Q: How does a nanobody grip a surface where acidic side chains crowd around a hydrophobic stretch of helix, next to a strand whose backbone offers hydrogen bonds? That is the problem at this site on 7,8-dihydroneopterin aldolase from a Flavobacteriales bacterium.

The target sequence is: MGKINLRNLRFYSFHGCFDEETKIGSKYLVDVCVEGDFKVAEKKDKLDQTVDYVELSDIVALEMNIPSKLIEHVANRVLNAVLNRWKKIKVATITIKKLNPPMNEYVESVDYTISLNQSTFK

The starting nanobody is: QVQLVESGGGSVQAGGSLRLSCAASGRINSSDHMAWFRQAPGKERENVAVILARTGYTYYAESVKGRFTISRDNAKNTVYLQMNSLKPEDTAVYYCAAVPSAGGRGDFLNFKFYWGQGTQVTVSS

The predicted pose of the binder on its target:
């Protein structure tokens, strides 16, 4: 199986439970990995046989802009949208990293990582 | 001044249909993702439909899949939501939203949603 990775997508988003987070916002880094059988794309050089990473990044960006209390909820929304878009994806993984979270100055970031399988998601 | 103006709301009986329109003006154009959200009394605003700018790919909340269709007319700078087989649970204020496409900039991107004022949809049993 092949893997397509989007690494360190940069967002300024308004997730969280505190007014500072929802009104001021925070910086986020997002990684997305999709795994699937891309052998036809590898051999035939056809875009419709792979995952268009520009469209993948568009989906991530749109879902990251829908404010939520929990980054876990955002991660779930993104993976569901991605798995619904491309049935050839076998596994999709996302990491959402919130930079400089409002908990103390010693923590550079807090992140959440989840993987979902095409056969069992939802 | 950015303007999204929804229209087409109203009252219908369960099983009926409505078509919402969202006319965009100002800097909102065919390079923006468009979406419909709804908010029922006492509930949080929820996304019901999305249309992506570049590819035109559409996707929907599970509760409306198969009944609602989002579309856009780029020449008129207008987005539509066709709502069929309406249920009382669809009663809400419906909002049009625009999400600018980032275009791959190198800095942390601020994807501020632009919202319309909303249009009321009421479905009676």
């Amino acid at each position: 199986m092949g893997k397509i990775n989007l690494r360190n997508l940069r967002f300024y988003s308004f997730h969280g439970c505190f007014d500072e987070e929802t009104k001021i916002g925070s910086k986020y880094l997002v990684d997305v990995c999709v795994e699937g059988d891309f052998k036809v794309a590898e051999k035939k050089d056809k875009l419709d046989q792979t995952v268009d990473y520009v469209e993948l990044s568009d989906i991530v960006a749109l879902e990251m802009n829908i404010p939520s209390k929990l980054i876990e909820h955002v991660a779930n929304r993104v993976l569901n949208a991605v798995l619904n878009r491309w049935k050839k994806i076998k596994v999709a993984t996302i990491t959402i990293k919130k930079l400089n979270p409002p908990m103390n100055e010693y923590v550079e970031s807090v992140d959440y990582t989840i993987s979902l399988n095409q056969s069992t998601f939802k | 001044q950015v303007q999204l103006v929804e229209s087409g709301g109203g009252s219908v009986q369960a099983g009926g249909s409505l078509r919402l329109s969202c006319a965009a003006s100002g800097r909102i154009n065919s390079s923006d993702h468009m979406a419909w959200f709804r908010q029922a009394p006492g509930k949080e605003r929820e996304n019901v439909a999305v249309i992506l700018a570049r590819t035109g790919y559409t996707y929907y909340a599970e509760s409306v899949k198969g009944r609602f269709t989002i579309s856009r007319d780029n020449a008129k700078n207008t987005v539509y939501l066709q709502m069929n087989s309406l249920k009382p649970e669809d009663t809400a204020v419906y909002y049009c939203a625009a999400v600018p496409s980032a275009g791959g900039r190198g800095d942390f991107l601020n994807f501020k949603f632009y919202w319309g004022q909303g249009t009321q949809v009421t479905v009676s049993s």

A: It has to cover the greasy atoms while leaving the polar ones with partners, since burying an unpaired charge is costly. All the structures and outcomes here are computed predictions, with no experimental test behind them. Numbering runs sequentially along each chain, not by an antibody scheme. Each variant is built on and compared with the baseline, the best design so far.

Q: What does R54N/G106K/F108L do to the starting nanobody?

A: It makes a poorer predicted binder. In CDR2, N54 loses arginine's salt bridge to target D52. In CDR3, K106 loses glycine's backbone hydrogen bond to target R10, and L108 keeps only target F11 from the broad patch that phenylalanine covers. Any of these losses could be responsible.

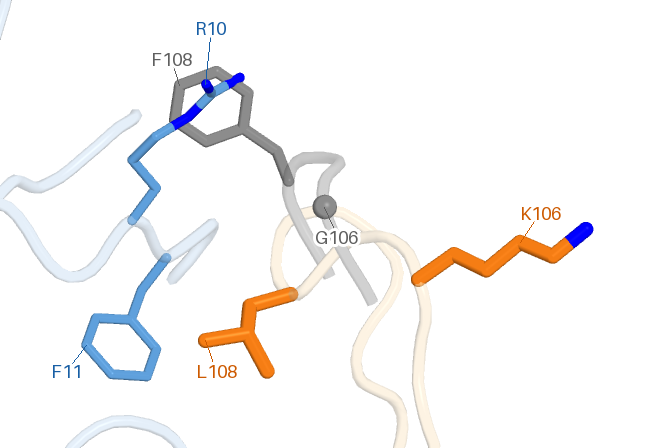
F108L and G106K near target R10 and F11, with the old binder laid onto the new pose, old side chains gray, new ones orange and target residues blue. These views use one predicted model apiece and draw its polar contacts as dashes; the text follows the consensus of the predictions, so the two can differ.

Q: And R54K/Y59Q/N110D?

A: That is a far poorer predicted binder. Lysine keeps the positive charge at 54 but not the salt bridge to target D52. Q59, also in CDR2, only grazes target E63, to which tyrosine hydrogen-bonds, and D110 in CDR3 gives up a faint contact with target Y12 and F14. Reach and geometry may matter as much as polarity.

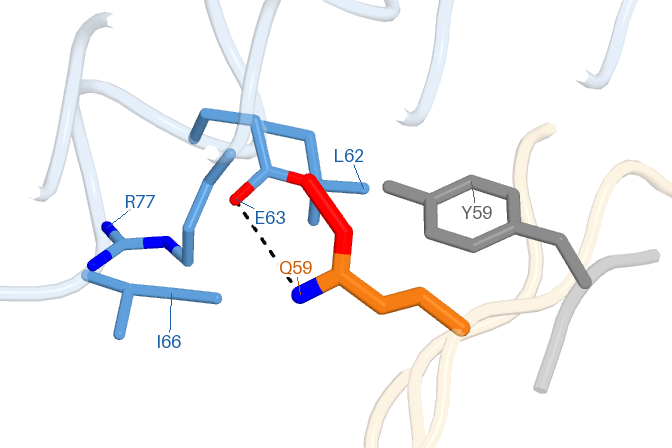
Y59Q with target L62, E63, I66 and R77.

Q: How does H33R/T55K/N110F fare?

A: It too is a much poorer predicted binder, and it cannot be placed reliably on the target. In the baseline, H33 in CDR1 lies against target D58 and L62, and T55 in CDR2 hydrogen-bonds to target E55. Long cations might seem to suit those acids yet fail to fit, though the swap at 110 could also be to blame.

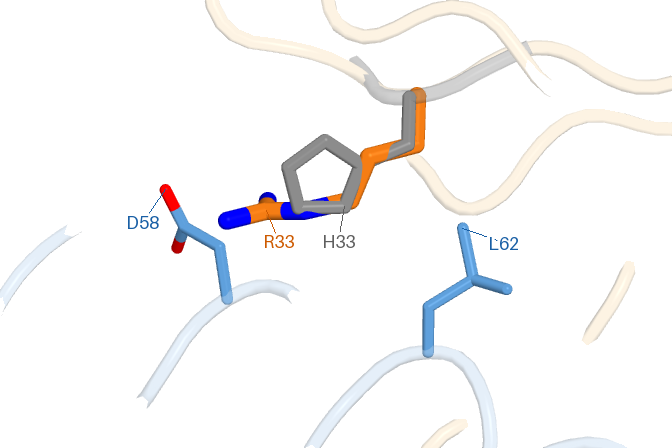
H33R near target D58 and L62, with the variant laid onto the baseline's pose.

Q: What about D32Y/H33N, both in CDR1?

A: Predicted binding is about unchanged. Neither residue at 32 holds a contact, and N33 stays against target D58 while leaving target L62. The binder's S101 and A102 gain hydrogen bonds to that aspartate, but its L109 loses one to target Y12, so gains and losses may cancel. The starting design remains the baseline.

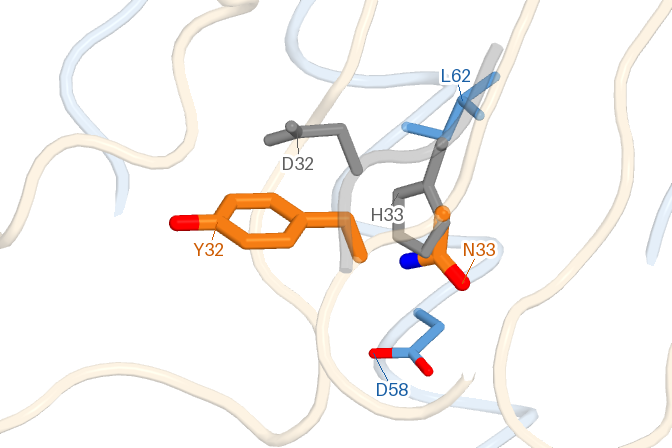
H33N and D32Y with target D58 and L62.

Q: And the pairing H33N/V99L?

A: This is a better predicted binder and becomes the baseline. V99 in CDR3 has no lasting contact, whereas the longer leucine reaches target A61 and L62 on the helix. N33 lies against target D58 and L62, and the binder's S101 gains a hydrogen bond to that aspartate. Covering the hydrophobic patch plausibly helps, although neither swap is seen alone.

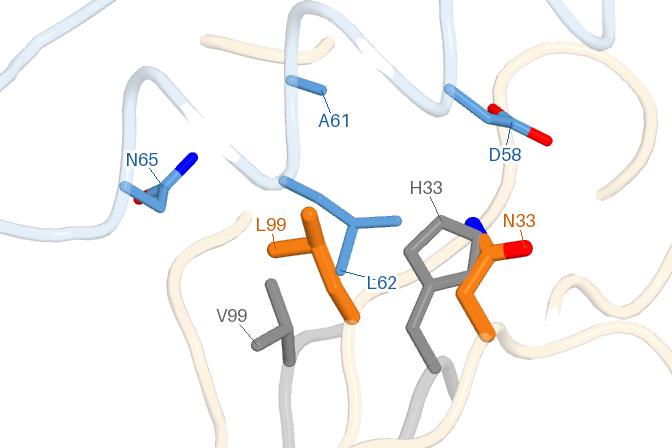
H33N and V99L with target D58, A61, L62 and N65.

Q: What happens with S101F in CDR3?

A: The result is a poorer predicted binder. The ring finds target V54, but serine's hydrogen bond to target D58 disappears, and the binder's N33 and R54 lose some packing. A small donor seems to suit the spot beside this carboxylate more than a bulky hydrophobe does.

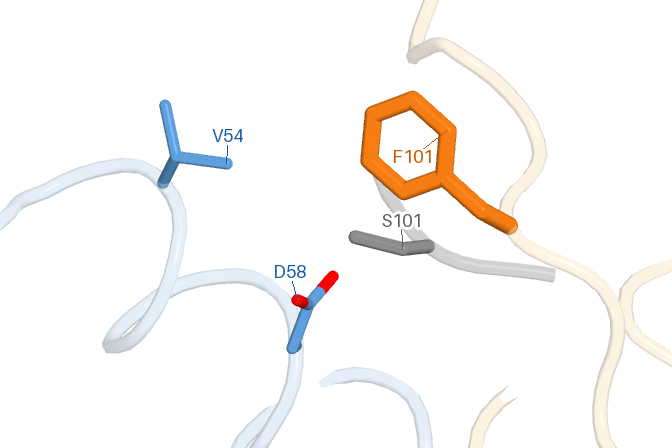
S101F with target V54 and D58.

Q: And F108Y, in the same loop?

A: Tyrosine gives a better predicted binder, so it is carried forward. The ring still rests on target F11, S57 and A61, while the residue gains a hydrogen bond to that serine and a backbone pairing with target R10. The added hydroxyl probably satisfies a polar group at the edge of the patch without sacrificing aromatic packing.

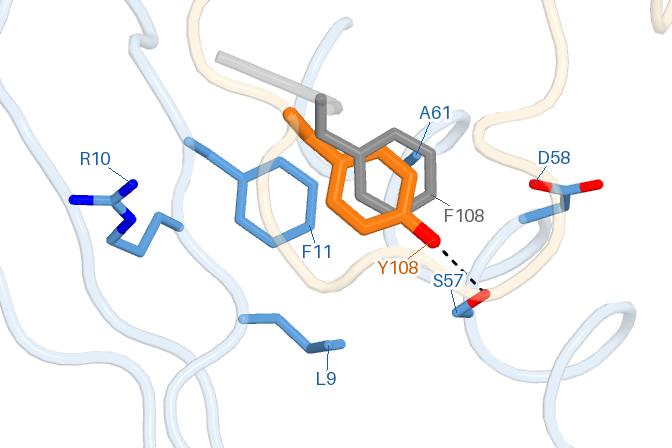
F108Y with target L9, R10, F11, S57, D58 and A61.

Q: What does R105S do?

A: It yields a comparable predicted binder and is not kept. Neither side chain at this CDR3 position steadily touches the target. The binder's Y108 gains hydrogen bonds to the backbone of target S57 and D58, while its Y59 slips off target A81, with no net benefit.

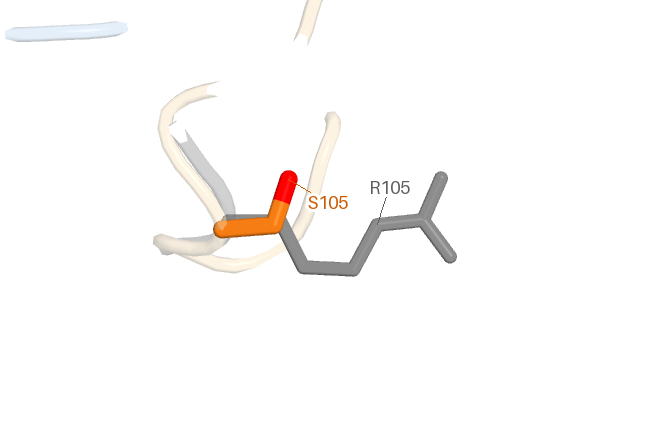
R105S, with no target residue close enough to draw.

Q: How about T55K/Y57E/S101Y?

A: That variant is a far poorer predicted binder, with no dependable pose. All three original residues make hydrogen bonds in the baseline: T55 to target E55, Y57 in CDR2 to the backbone of target N84 and R85, and S101 to target D58. Disturbing them together is a likely cause, but their shares cannot be separated.

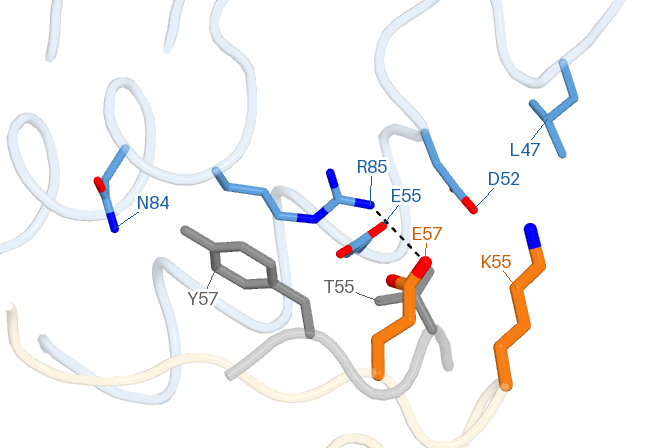
Y57E and T55K with target L47, D52, E55, N84 and R85.

Q: What comes of F111L in CDR3?

A: It is neither a better nor a poorer predicted binder, so the baseline stands. F111 holds target N65 through a backbone hydrogen bond, and leucine merely brushes that residue. The salt bridge from binder D107 to target R10 also goes. The ring at 111 appears dispensable.

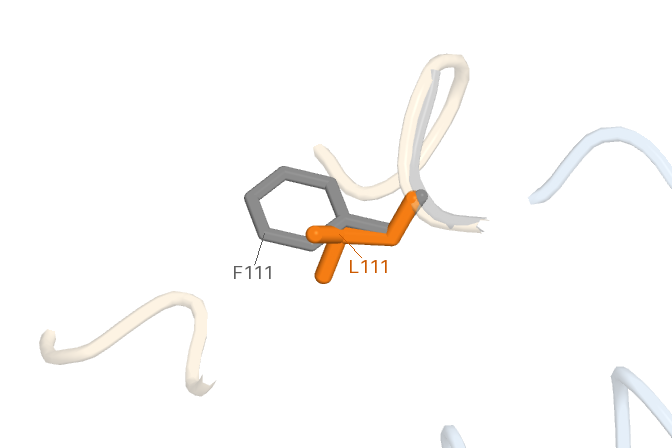
F111L, with no target residue within drawing range.

Q: And T55S/G104E?

A: Again predicted binding holds level, and neither swap is kept. Serine preserves the hydrogen bond to target E55 without threonine's packing, which suggests that the hydroxyl is the useful part. E104 in CDR3 only skims target Y53 and V54, hardly more contact than glycine makes.

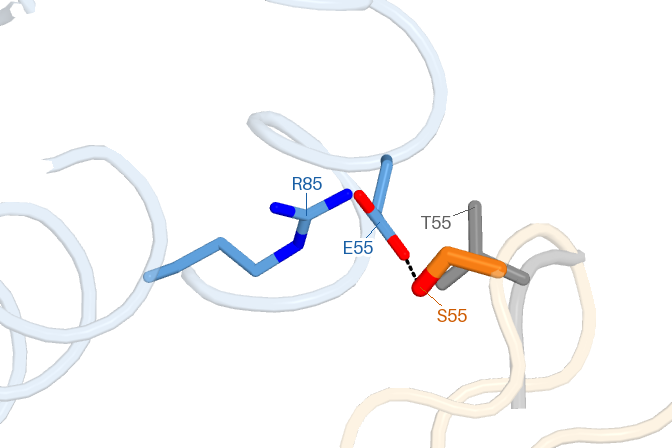
T55S with target E55 and R85.

Q: What about T55S/D107S/F111L?

A: This is an equivalent predicted binder, leaving the baseline in place. S55 still bonds to target E55, and L111 keeps the backbone bond to target N65. In CDR3, S107 gives up aspartate's salt bridge to target R10. That pair may be worth little, or new packing of binder L109 on target Y12 may compensate.

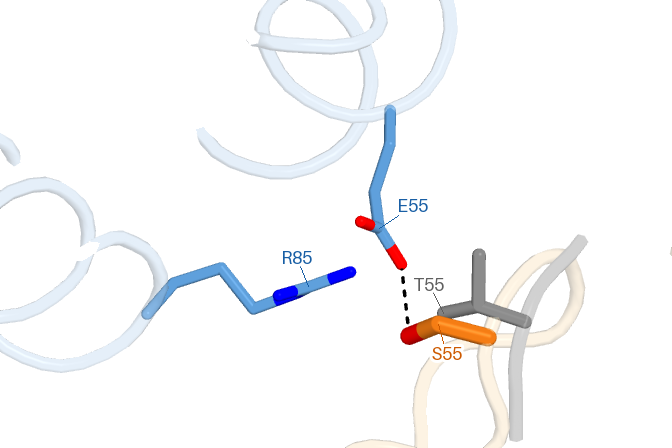
T55S in this variant, beside target E55 and R85.

Q: How does Y57D fare?

A: It produces a far poorer predicted binder, with no reliable placement on the target. In the baseline, the tyrosine lies against target R85 and hydrogen-bonds to the backbone of target N84 and R85. Aspartate might look like a natural partner for that arginine, but it is short, has no ring and cannot donate a hydrogen bond from its charged side chain. Opposite charge apparently cannot replace those features.

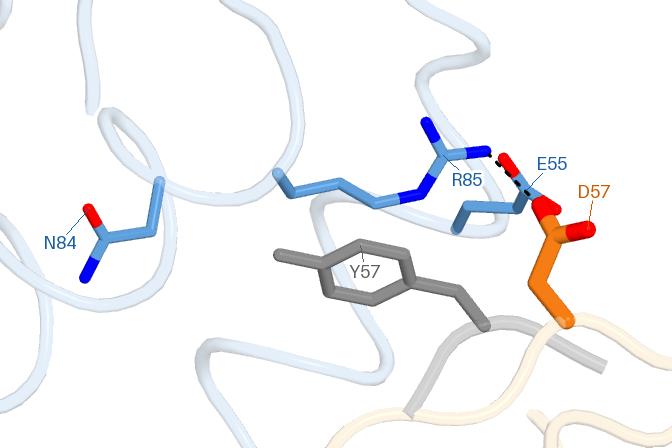
Y57D with target E55, N84 and R85.

Q: And T55S/R105S/F111L?

A: Together they make a better predicted binder, and all three enter the baseline. S55 holds target E55 through a backbone hydrogen bond as well as its side chain. S105 stays clear of the target, L111 only brushes target N65, and binder Y108 gains bonds to the backbone of target S57 and D58.

Each swap has already appeared without benefit, as have those extra Y108 bonds. Small adjustments in both loops may add up, but the contacts do not fully explain the gain.

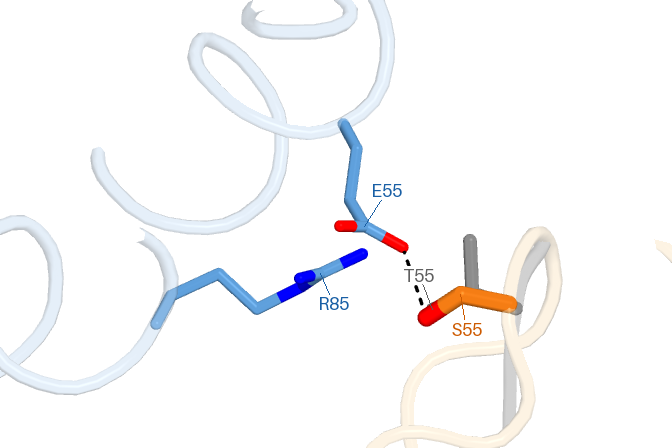
T55S next to target E55 and R85.

Q: What does L99R do?

A: Arginine makes a much poorer predicted binder. It still lies against target A61 and L62 and even adds a hydrogen bond to target N65. However, binder N33 leaves target L62, framework N47 leaves target I66, and binder K112 loses its bond to the backbone of target Y12. Placing a charge on this hydrophobic patch probably costs more than the new bond repays.

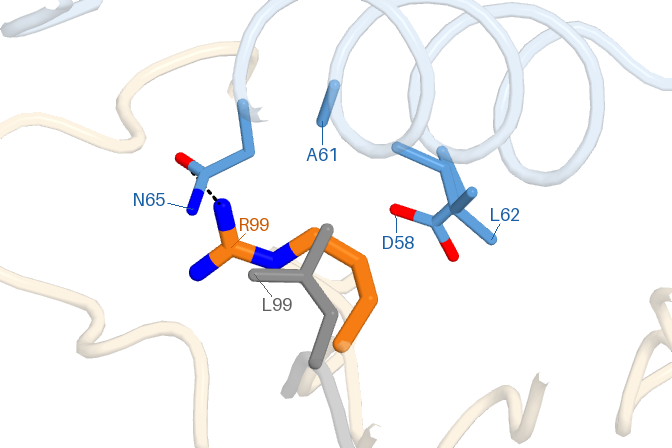
L99R with target D58, A61, L62 and N65.

Q: And R54V/Y57M/F113W?

A: The outcome is a far poorer predicted binder. V54 keeps some packing but loses the salt bridge to target D52, and M57 rests on target R85 without bonding to the backbone of target N84. In CDR3, W113 stays against target L62 and N65 and adds a bond to the latter's backbone. The lost polar contacts in CDR2 are plausible causes, though the larger ring cannot be ruled out.

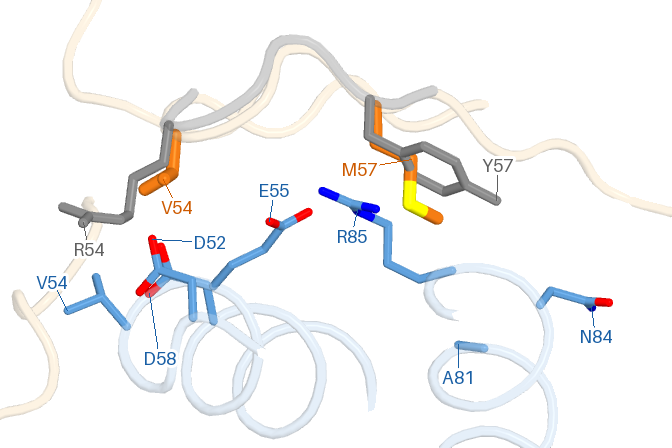
R54V and Y57M with target D52, V54, E55, D58, A81, N84 and R85.

Q: What about L52P/G106A/L109A?

A: This is also a much poorer predicted binder, and its pose is uncertain. In the baseline, L52 in CDR2 covers target E55 and I59, while binder G106 and L109 pair backbone to backbone with target R10, and L109 also lies against target F11. Introducing proline or removing glycine could distort the loops, and alanine at 109 offers less hydrophobic surface. No single swap can be blamed.

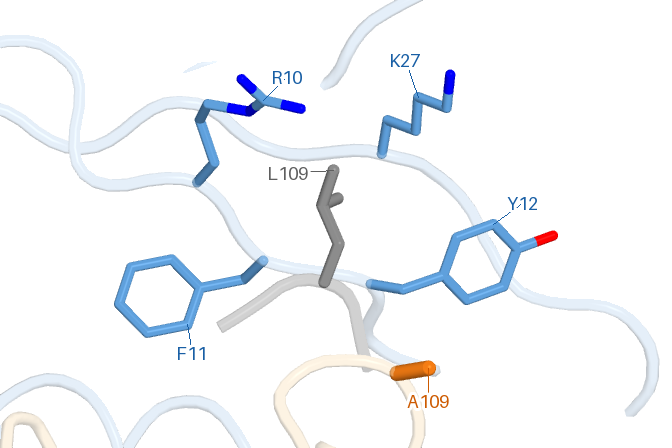
L109A near target R10, F11, Y12 and K27, with the variant laid onto the baseline's pose.

Q: And A102L in CDR3?

A: It is a similar predicted binder and is not kept. Leucine, like alanine, only grazes target D58. Binder N33 gains packing on that aspartate, while S55 and Y108 lose some hydrogen bonds, so the extra bulk seems to buy nothing.

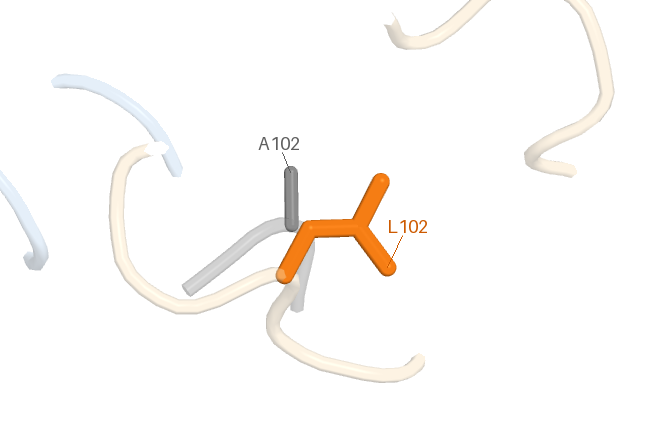
A102L, with no target residue near enough to show.

Q: Which design comes out best overall?

A: The one carrying H33N/T55S/V99L/R105S/F108Y/F111L. It is a far better predicted binder than the start, with a confidently modelled interface.

Its sequence is: QVQLVESGGGSVQAGGSLRLSCAASGRINSSDNMAWFRQAPGKERENVAVILARSGYTYYAESVKGRFTISRDNAKNTVYLQMNSLKPEDTAVYYCAALPSAGGSGDYLNLKFYWGQGTQVTVSS

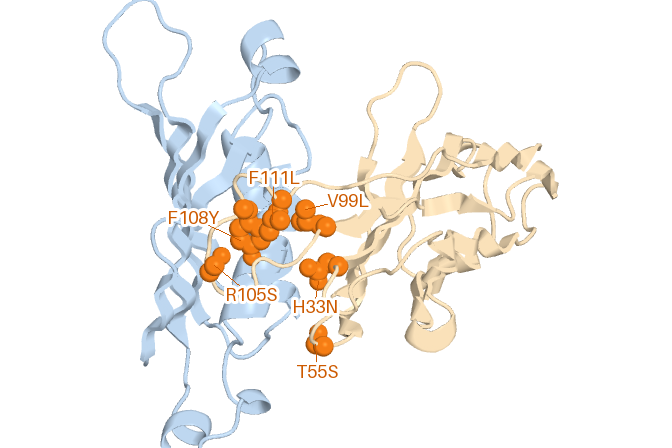
The whole final complex, with the target pale blue, the binder pale orange and the side chains that differ from the start as orange spheres.

Q: So what does this target want from a binder?

A: The predictions favor hydrophobic cover ringed by well-placed hydrogen bonds. In CDR3, that means leucine at 99 over target A61 and L62, tyrosine at 108 to rest on target F11 and bond to target S57, and a backbone that pairs with target R10. Small donors, asparagine at 33 and serine at 55 and 101, suit target D58 and E55. Longer side chains in CDR2 hold the rim: arginine at 54 for target D52, tyrosine at 57 for target N84 and R85, and tyrosine at 59 for target E63.

Single swaps argue against arginine at 99, aspartate at 57 and a bulky hydrophobe at 101. Combined swaps suggest, less firmly, avoiding long cations at 33 and 55, replacements for R54 or Y59, and changes that disturb the loop backbones. Fit appears to count for more than simply offering an opposite charge.